Mutating a minibinder against a DUF7793 domain

The surface this binder covers, on a DUF7793 domain-containing protein from Bacteroidota, has two parts. One is made of loops and presents a tyrosine among polar and aliphatic side chains. The other is helical and largely hydrophobic, with basic residues alongside. The binder, 83 residues long, meets this surface mainly with its N-terminal loop and its second and third helices. Every structure here is computed, and any effect on binding is a prediction, not a measurement.

Target sequence: MALHFRADGILHVNVITEQEVTAEQVKETVDFTKNILKGERVPHLITTEKPYVIPNNEAREYLASKHREEISCADAYILKSLAQKIIAKFYIRINKPRIPTNFFTDNDSAIIWLKTFI

Starting binder: EVRLPTERAERAFERYKRIAERLGIEVSDDTLAALALVAVYSGSWEIFRETLEELYREGYVRGKGRASRRRVERFKEELRRLM

Structure prediction before any mutation:
């Protein structure tokens, strides 16, 4: 994953893998972010390079947990495919993330929404 | 070319594509990829069935000709056997 801390206070996470996102990868990213943020929570913009890359079951459980809540106050995902849109709906319904979570098809709309949490 | 993140999802995609072609189902690769990923990551026939019915209603899945609904029902039956 590639992390970029934006000037507006949003943390951009770009998922570059061509394979599924694993719980280990999510945990590593959360731990790294936690050390940088020193207890602060910031909005996150999440993008993927490939249209069919999604988090597996264990990764979704971790993303929906209090571990994610410790570093993020809101998550906006940019979706590129029908598959990602459908899985996003199931993530909300089944995994029930602890923080505000929303899905967008364009960056500008996501950034506007995320800024309401700053 | 559709590249899915696991071998299980790729196998499901390829099987679904063959069945759709055999049964005369009009469906894109993107839609078939979505079905494969839902099958693998939900593990639930009920969630999969709901997804397929919604895709049919929205026009992403159609049967060829006047027997469109009948072809889609047979498609559902074939896919259920794989789960």
């Amino acid at each position: 994953m590639a992390l970029h801390f934006r000037a507006d206070g949003i943390l951009h996470v770009n998922v570059i893998t061509e394979q599924e996102v694993t719980a280990e990868q999510v945990k590593e990213t959360v731990d790294f972010t936690k050390n940088i943020l020193k207890g602060e929570r910031v909005p996150h913009l999440i993008t993927t390079e490939k249209p069919y890359v999604i988090p597996n079951n264990e990764a979704r459980e971790y993303l929906a947990s209090k571990h994610r809540e410790e570093i993020s106050c809101a998550d906006a995902y940019i979706l590129k495919s029908l598959a990602q849109k459908i899985i996003a709906k199931f993530y909300i319904r089944i995994n029930k993330p602890r923080i505000p979570t929303n899905f967008f098809t364009d960056n500008d709309s996501a950034i506007i929404w995320l800024k309401t949490f700053i | 070319e559709v590249r899915l993140p696991t071998e299980r999802a790729e196998r499901a995609f390829e099987r679904y594509k063959r069945i759709a072609e055999r049964l005369g189902i009009e469906v894109s690769d993107d839609t078939l990829a979505a079905l494969a990923l839902v099958a693998v990551y939900s593990g639930s026939w009920e969630i999969f069935r709901e997804t397929l019915e919604e895709l049919y209603r929205e026009g992403y899945v159609r049967g060829k000709g006047r027997a469109s609904r009948r072809r889609v029902e047979r498609f559902k039956e074939e896919l259920r056997r794989l789960m």

Round 1. A33N ranks worse than the starting design. The binder's A33, in helix 2, lies against target Y52. Asparagine keeps that contact and even adds a hydrogen bond to the tyrosine, but the bond may not repay the cost of fitting a larger, polar group there. Alanine stays.

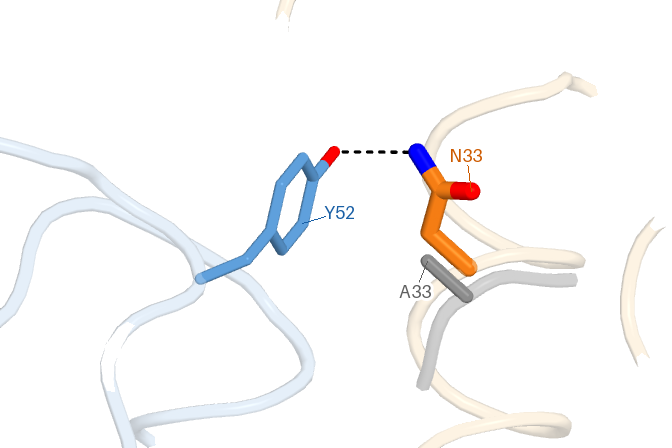
Binder mutation A33N beside target Y52, with the old side chain in gray, the new one in orange and target residues in blue. Throughout, dashed lines are the polar contacts of just the one model drawn; a bond that most other predictions lack is treated as absent in the text.

Round 2. Y60R comes out ahead in the prediction and becomes the best design so far. This binder loop position touches target L82 with either side chain, which arginine can do through its aliphatic stem. Binder L37 also gains contact with target A83, so helix 2 may be seating a little better.

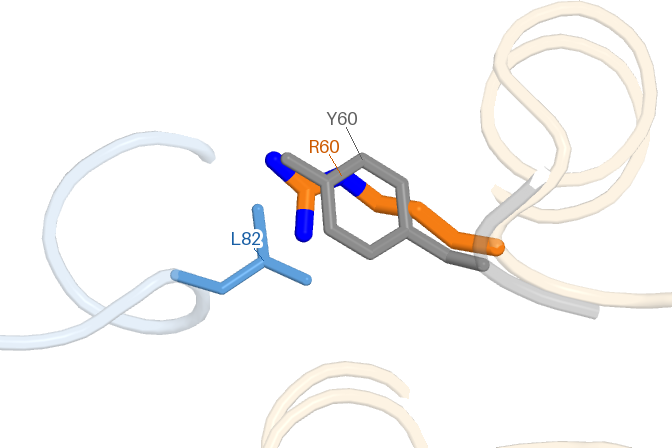
Binder mutation Y60R with target L82.

Round 3. With T31I/Y41M/I47F/E54R, the modelled interaction gets weaker. In helix 2, methionine still touches target I54 and N56, but Y41's hydrogen bond to target E20 is gone, as are the backbone bonds to target N57 and R60. In helix 3, E54R turns a salt bridge with target K89 into a close approach of like charges. Either change could outweigh the added contact of F47 with target I86, and the set is dropped.

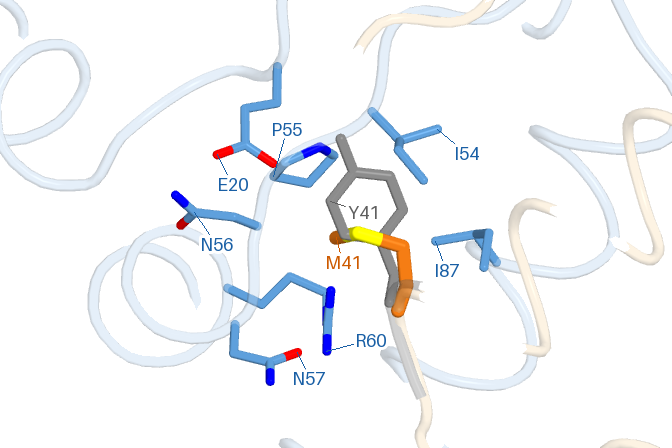
Binder mutation Y41M among target E20, I54, N56, N57 and R60.

Round 4. D30M is expected to be a weaker binder than the best design so far. Binder D30, in helix 2, hydrogen-bonds to target Y52, whereas methionine only grazes it. The lost bond is the likely cost, and aspartate is retained.

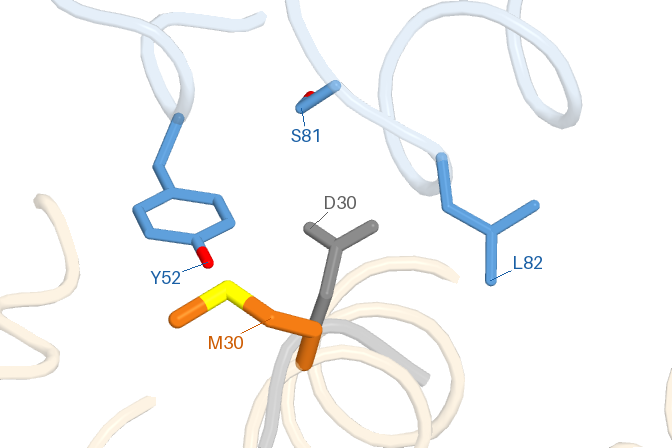
Binder mutation D30M near target Y52, S81 and L82.

Round 5. A33L ranks far worse and is discarded. Leucine still touches target Y52, but binder L4 loses its own contact with that ring. Since polar asparagine and hydrophobic leucine both do worse than alanine, I read the constraint as one of size.

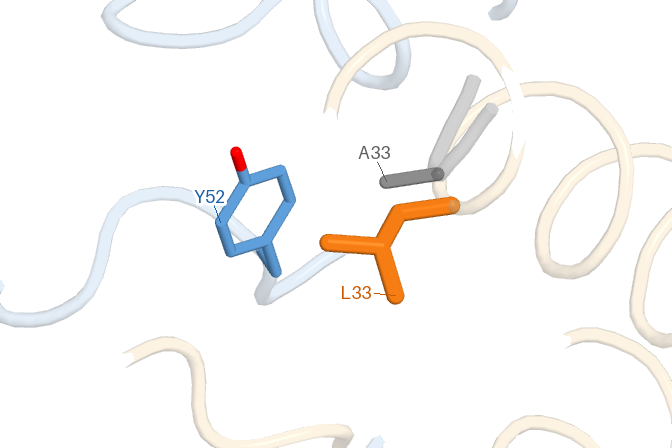
Binder mutation A33L next to target Y52.

Round 6. V2A/D30N/A33L/R60S falls far behind in the prediction and is not kept. Binder positions 2 and 4 come off target Y52, N30 fails to keep the hydrogen bond to it, and S60 does not hold target L82. Binder Y41 also loses its bonds to target E20 and R60. A33L does comparable harm alone, so the cost of the other mutations is unknown.

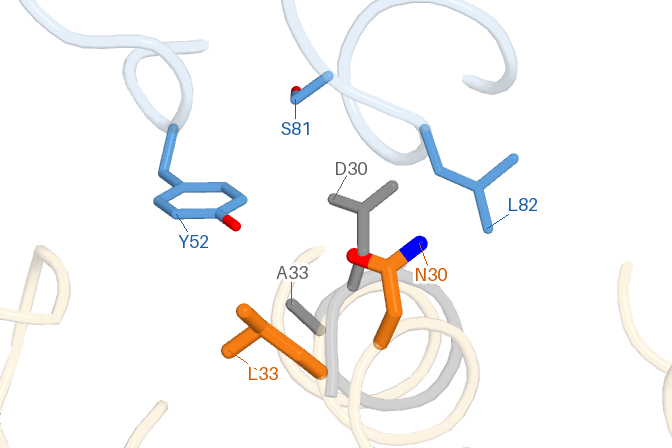
Binder mutations D30N/A33L with target Y52, S81 and L82.

Round 7. T51K makes the modelled interaction much weaker, so threonine stays. Binder T51, in helix 3, rests on target I86. Lysine keeps that contact, but the salt bridge from binder E50 to target R93 disappears, along with Y41's backbone bond to target R60. A long, positive side chain probably sits badly on a hydrophobic patch bordered by basic residues.

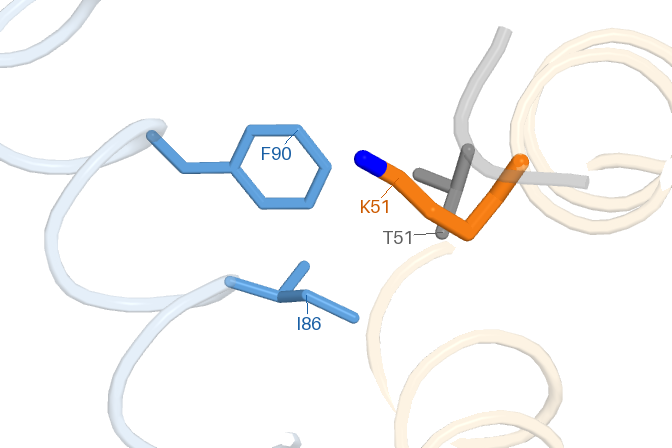
Binder mutation T51K facing target I86 and F90.

Round 8. R3M/L4Y/T6Y/Y41W is expected to be a much weaker binder and is set aside. The binder's N-terminal loop gives up contacts: positions 2 and 4 leave target Y52, P5 leaves target Q19, and position 6 leaves target E20. Tryptophan at 41 reaches target I54, R60 and I87 but makes none of the hydrogen bonds seen with tyrosine. The loop and the tryptophan could each be responsible.

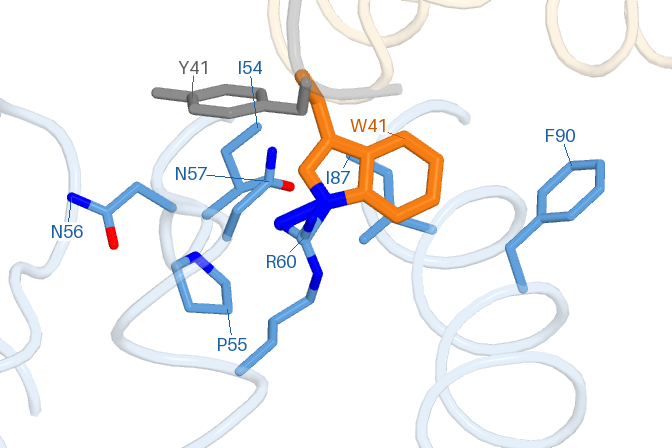
Binder mutation Y41W among target I54, N56, R60, I87 and F90.

Round 9. L55V ranks about the same, and the best design so far keeps its leucine. Both side chains, in binder helix 3, only brush target L82 and I86, so there seems to be little to lose by shortening this one.

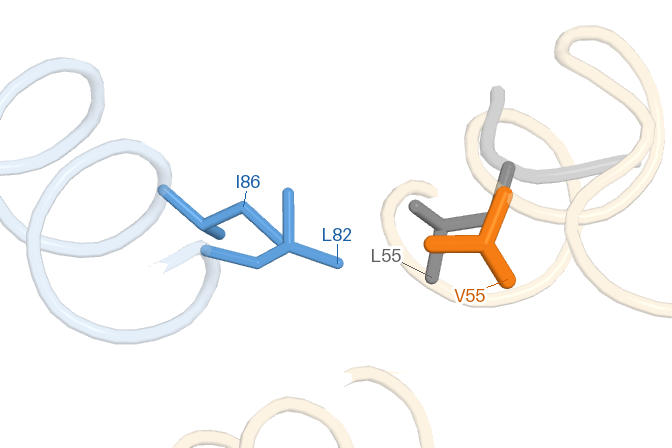
Binder mutation L55V near target L82 and I86.

Round 10. With S42V, the modelled interaction gets stronger, and the mutation is carried forward. Serine at this helix 2 position has no lasting contact with the target, while valine lightly touches target R60, I87 and I94. The contacts are faint, but a small hydrophobic group plausibly suits the neighbouring isoleucines better than a hydroxyl does.

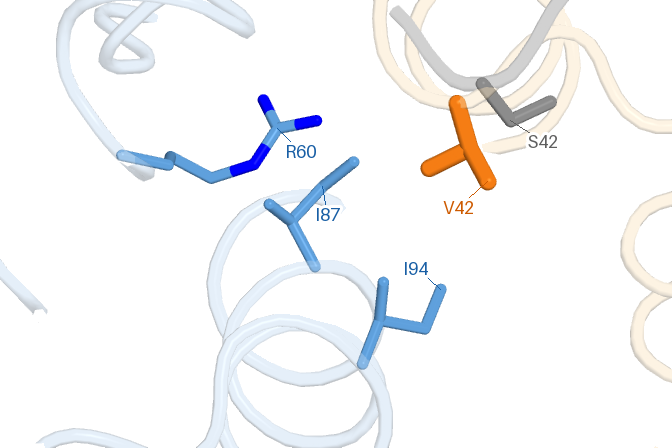
Binder mutation S42V with target R60, I87 and I94.

Round 11. D30I/L37M/V38Y/Y41D ranks far worse and is dropped. The variant cannot be placed reliably on the target, so only the old contacts can be read. These helix 2 residues supplied the hydrogen bonds to target Y52 and E20, and packing against target Y52, I54, A83 and I86. An aspartate near target E20 might also be repelled, but no mutation can be singled out.

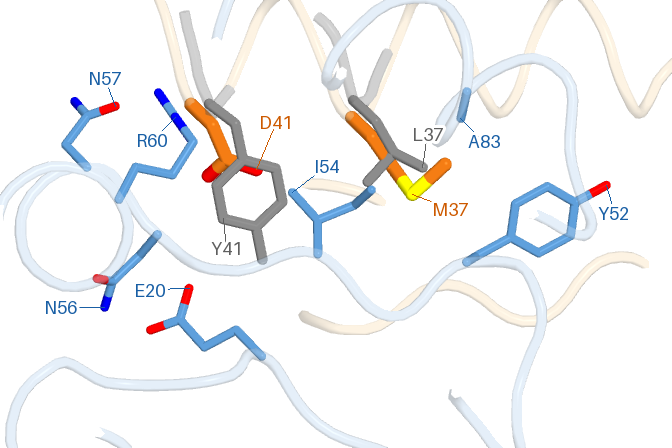
Binder mutations Y41D/L37M, laid onto the earlier design's pose, with target E20, Y52, I54, N56 and A83.

Round 12. L4M/I47S/E54F/V72F comes out ahead in the prediction, and the whole set enters the best design so far. The mutated residues' own contacts do not explain this: M4 leaves target Y52, F54 gives up the salt bridge to target K89, S47 touches target F90 as isoleucine did, and F72 in helix 4 is off the interface. Elsewhere, binder L37 gains target I54, V42 gains target F90 and L55 gains target L82. The helices may be settling more closely, though which mutation allows it is unknown.

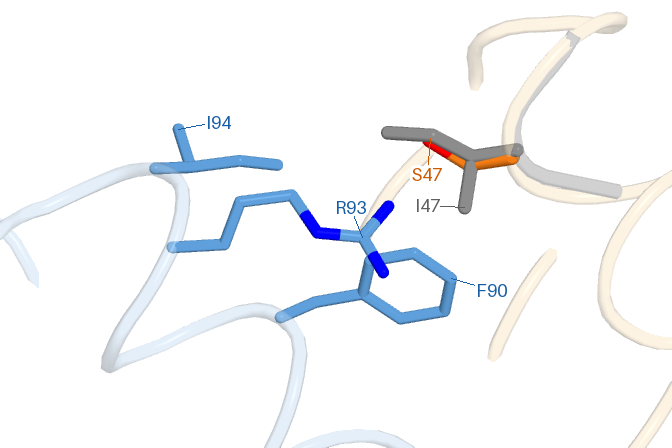
Binder mutation I47S beside target F90, R93 and I94.

Round 13. P5N/A34F/V42L/S47V is expected to be a far weaker binder and goes no further. No trustworthy arrangement of the complex emerges. Before mutation, binder A34 lay against target L82 and A83, where phenylalanine may simply not fit. The set also replaces a proline touching target Q19 and Y52 and enlarges residues facing target F90, so the cause remains open.

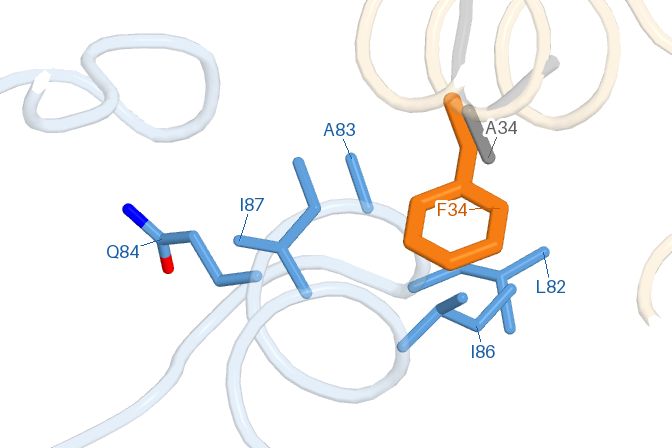
Binder mutation A34F, laid onto the earlier design's pose, with target L82, A83, I86 and I87.

Round 14. V42S, a return to the starting residue, ranks worse, and valine is kept. Serine loses the contact with target F90, and binder E50 slips off the same ring. This agrees with round 10: in both backgrounds, the prediction prefers the hydrophobic side chain.

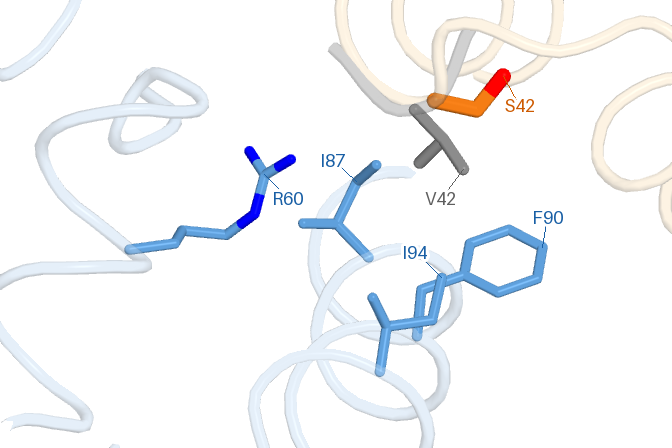
Binder mutation V42S near target R60, I87, F90 and I94.

Round 15. E1D/R3A/A33Q/S47L comes out far behind in the prediction and is discarded. Q33 makes only glancing contact with target Y52 and S81, while binder V2 and D30 lose their hold on that tyrosine. L47 adds contact with target I94, but binder E50 leaves target F90. Crowding at position 33 would fit the earlier rounds, although it is not isolated here.

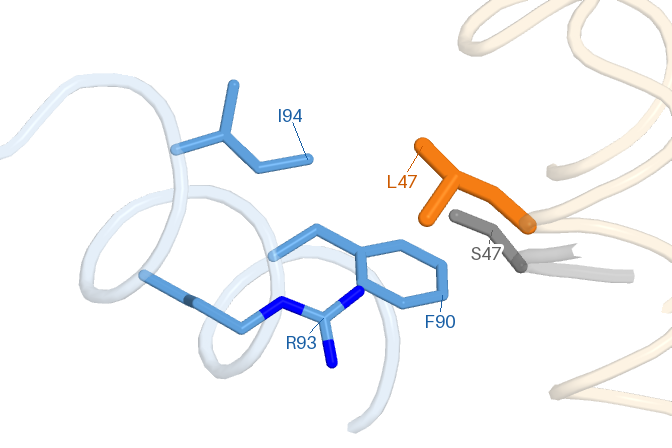
Binder mutation S47L with target F90, R93 and I94.

Round 16. E50P weakens the modelled interaction, so glutamate remains. Binder E50 lies against target F90 and forms a salt bridge with target R93, and proline does neither. Lacking a backbone amide hydrogen, it may also disturb helix 3.

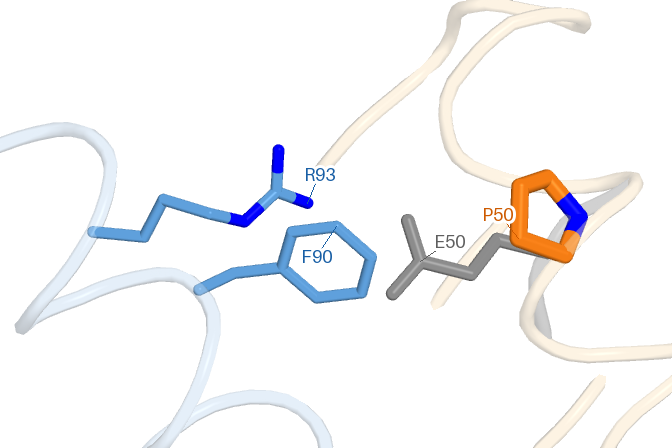
Binder mutation E50P opposite target F90 and R93.

Round 17. T31V/Y41F/V42S/S47R ranks far worse and is not kept. F41 preserves much of the tyrosine's packing and the backbone bond to target R60, but has no hydroxyl for target E20. S42 again loses target F90, and R47 touches target F90 and I94 while bringing a positive charge near target R93. Binder L37, E50 and L55 lose contact with target I54, F90 and L82, respectively. V42S is unfavorable alone, and the other mutations probably add to its cost.

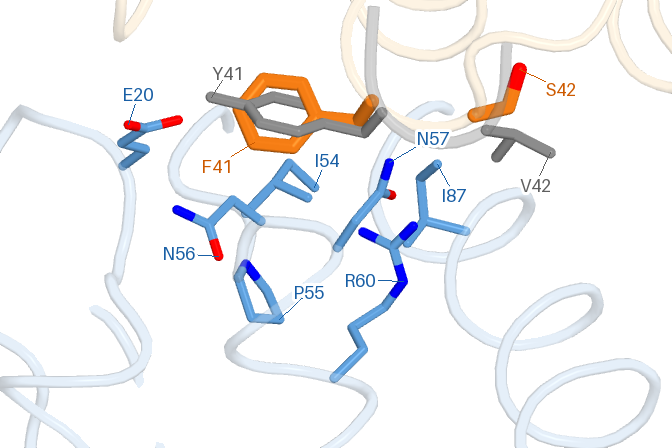
Binder mutations Y41F/V42S among target E20, I54, P55, N56, N57 and R60.

The best design overall is the one from round 12, carrying L4M/S42V/I47S/E54F/Y60R/V72F. It ranks far better than the start, and its interface is predicted with confidence.

Final binder: EVRMPTERAERAFERYKRIAERLGIEVSDDTLAALALVAVYVGSWESFRETLEFLYREGRVRGKGRASRRRFERFKEELRRLM

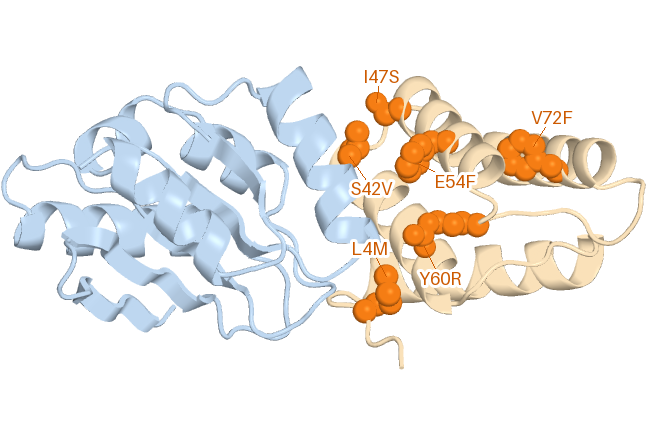
The final complex, with the target in pale blue, the binder in pale orange and the side chains that differ from the start as orange spheres.

On the target's loops, the predictions favor a close fit around Y52: binder V2, P5 and L37 against the ring, aspartate at 30 to hydrogen-bond with it, and a small alanine at 33. They also favor tyrosine at binder position 41, which covers target I54 and N56 and bonds to target E20, although it is only ever replaced alongside other mutations.

On the target's helical patch, they favor compact side chains at binder positions 34, 42 and 51: alanine against target L82 and A83, valine against target F90, and threonine against target I86. Glutamate at binder position 50 pairs with target R93, and arginine is preferred to tyrosine at binder position 60, beside target L82. Serine at 47 is compatible with the best result, and the salt bridge to target K89 appears dispensable.

The predictions argue against enlarging binder position 33, losing the hydrogen bond at 30, or placing serine at 42, proline at 50 or lysine at 51. Bulk at 34 and positive charge near target K89 and R93 also look risky, though that evidence comes mostly from combined mutations.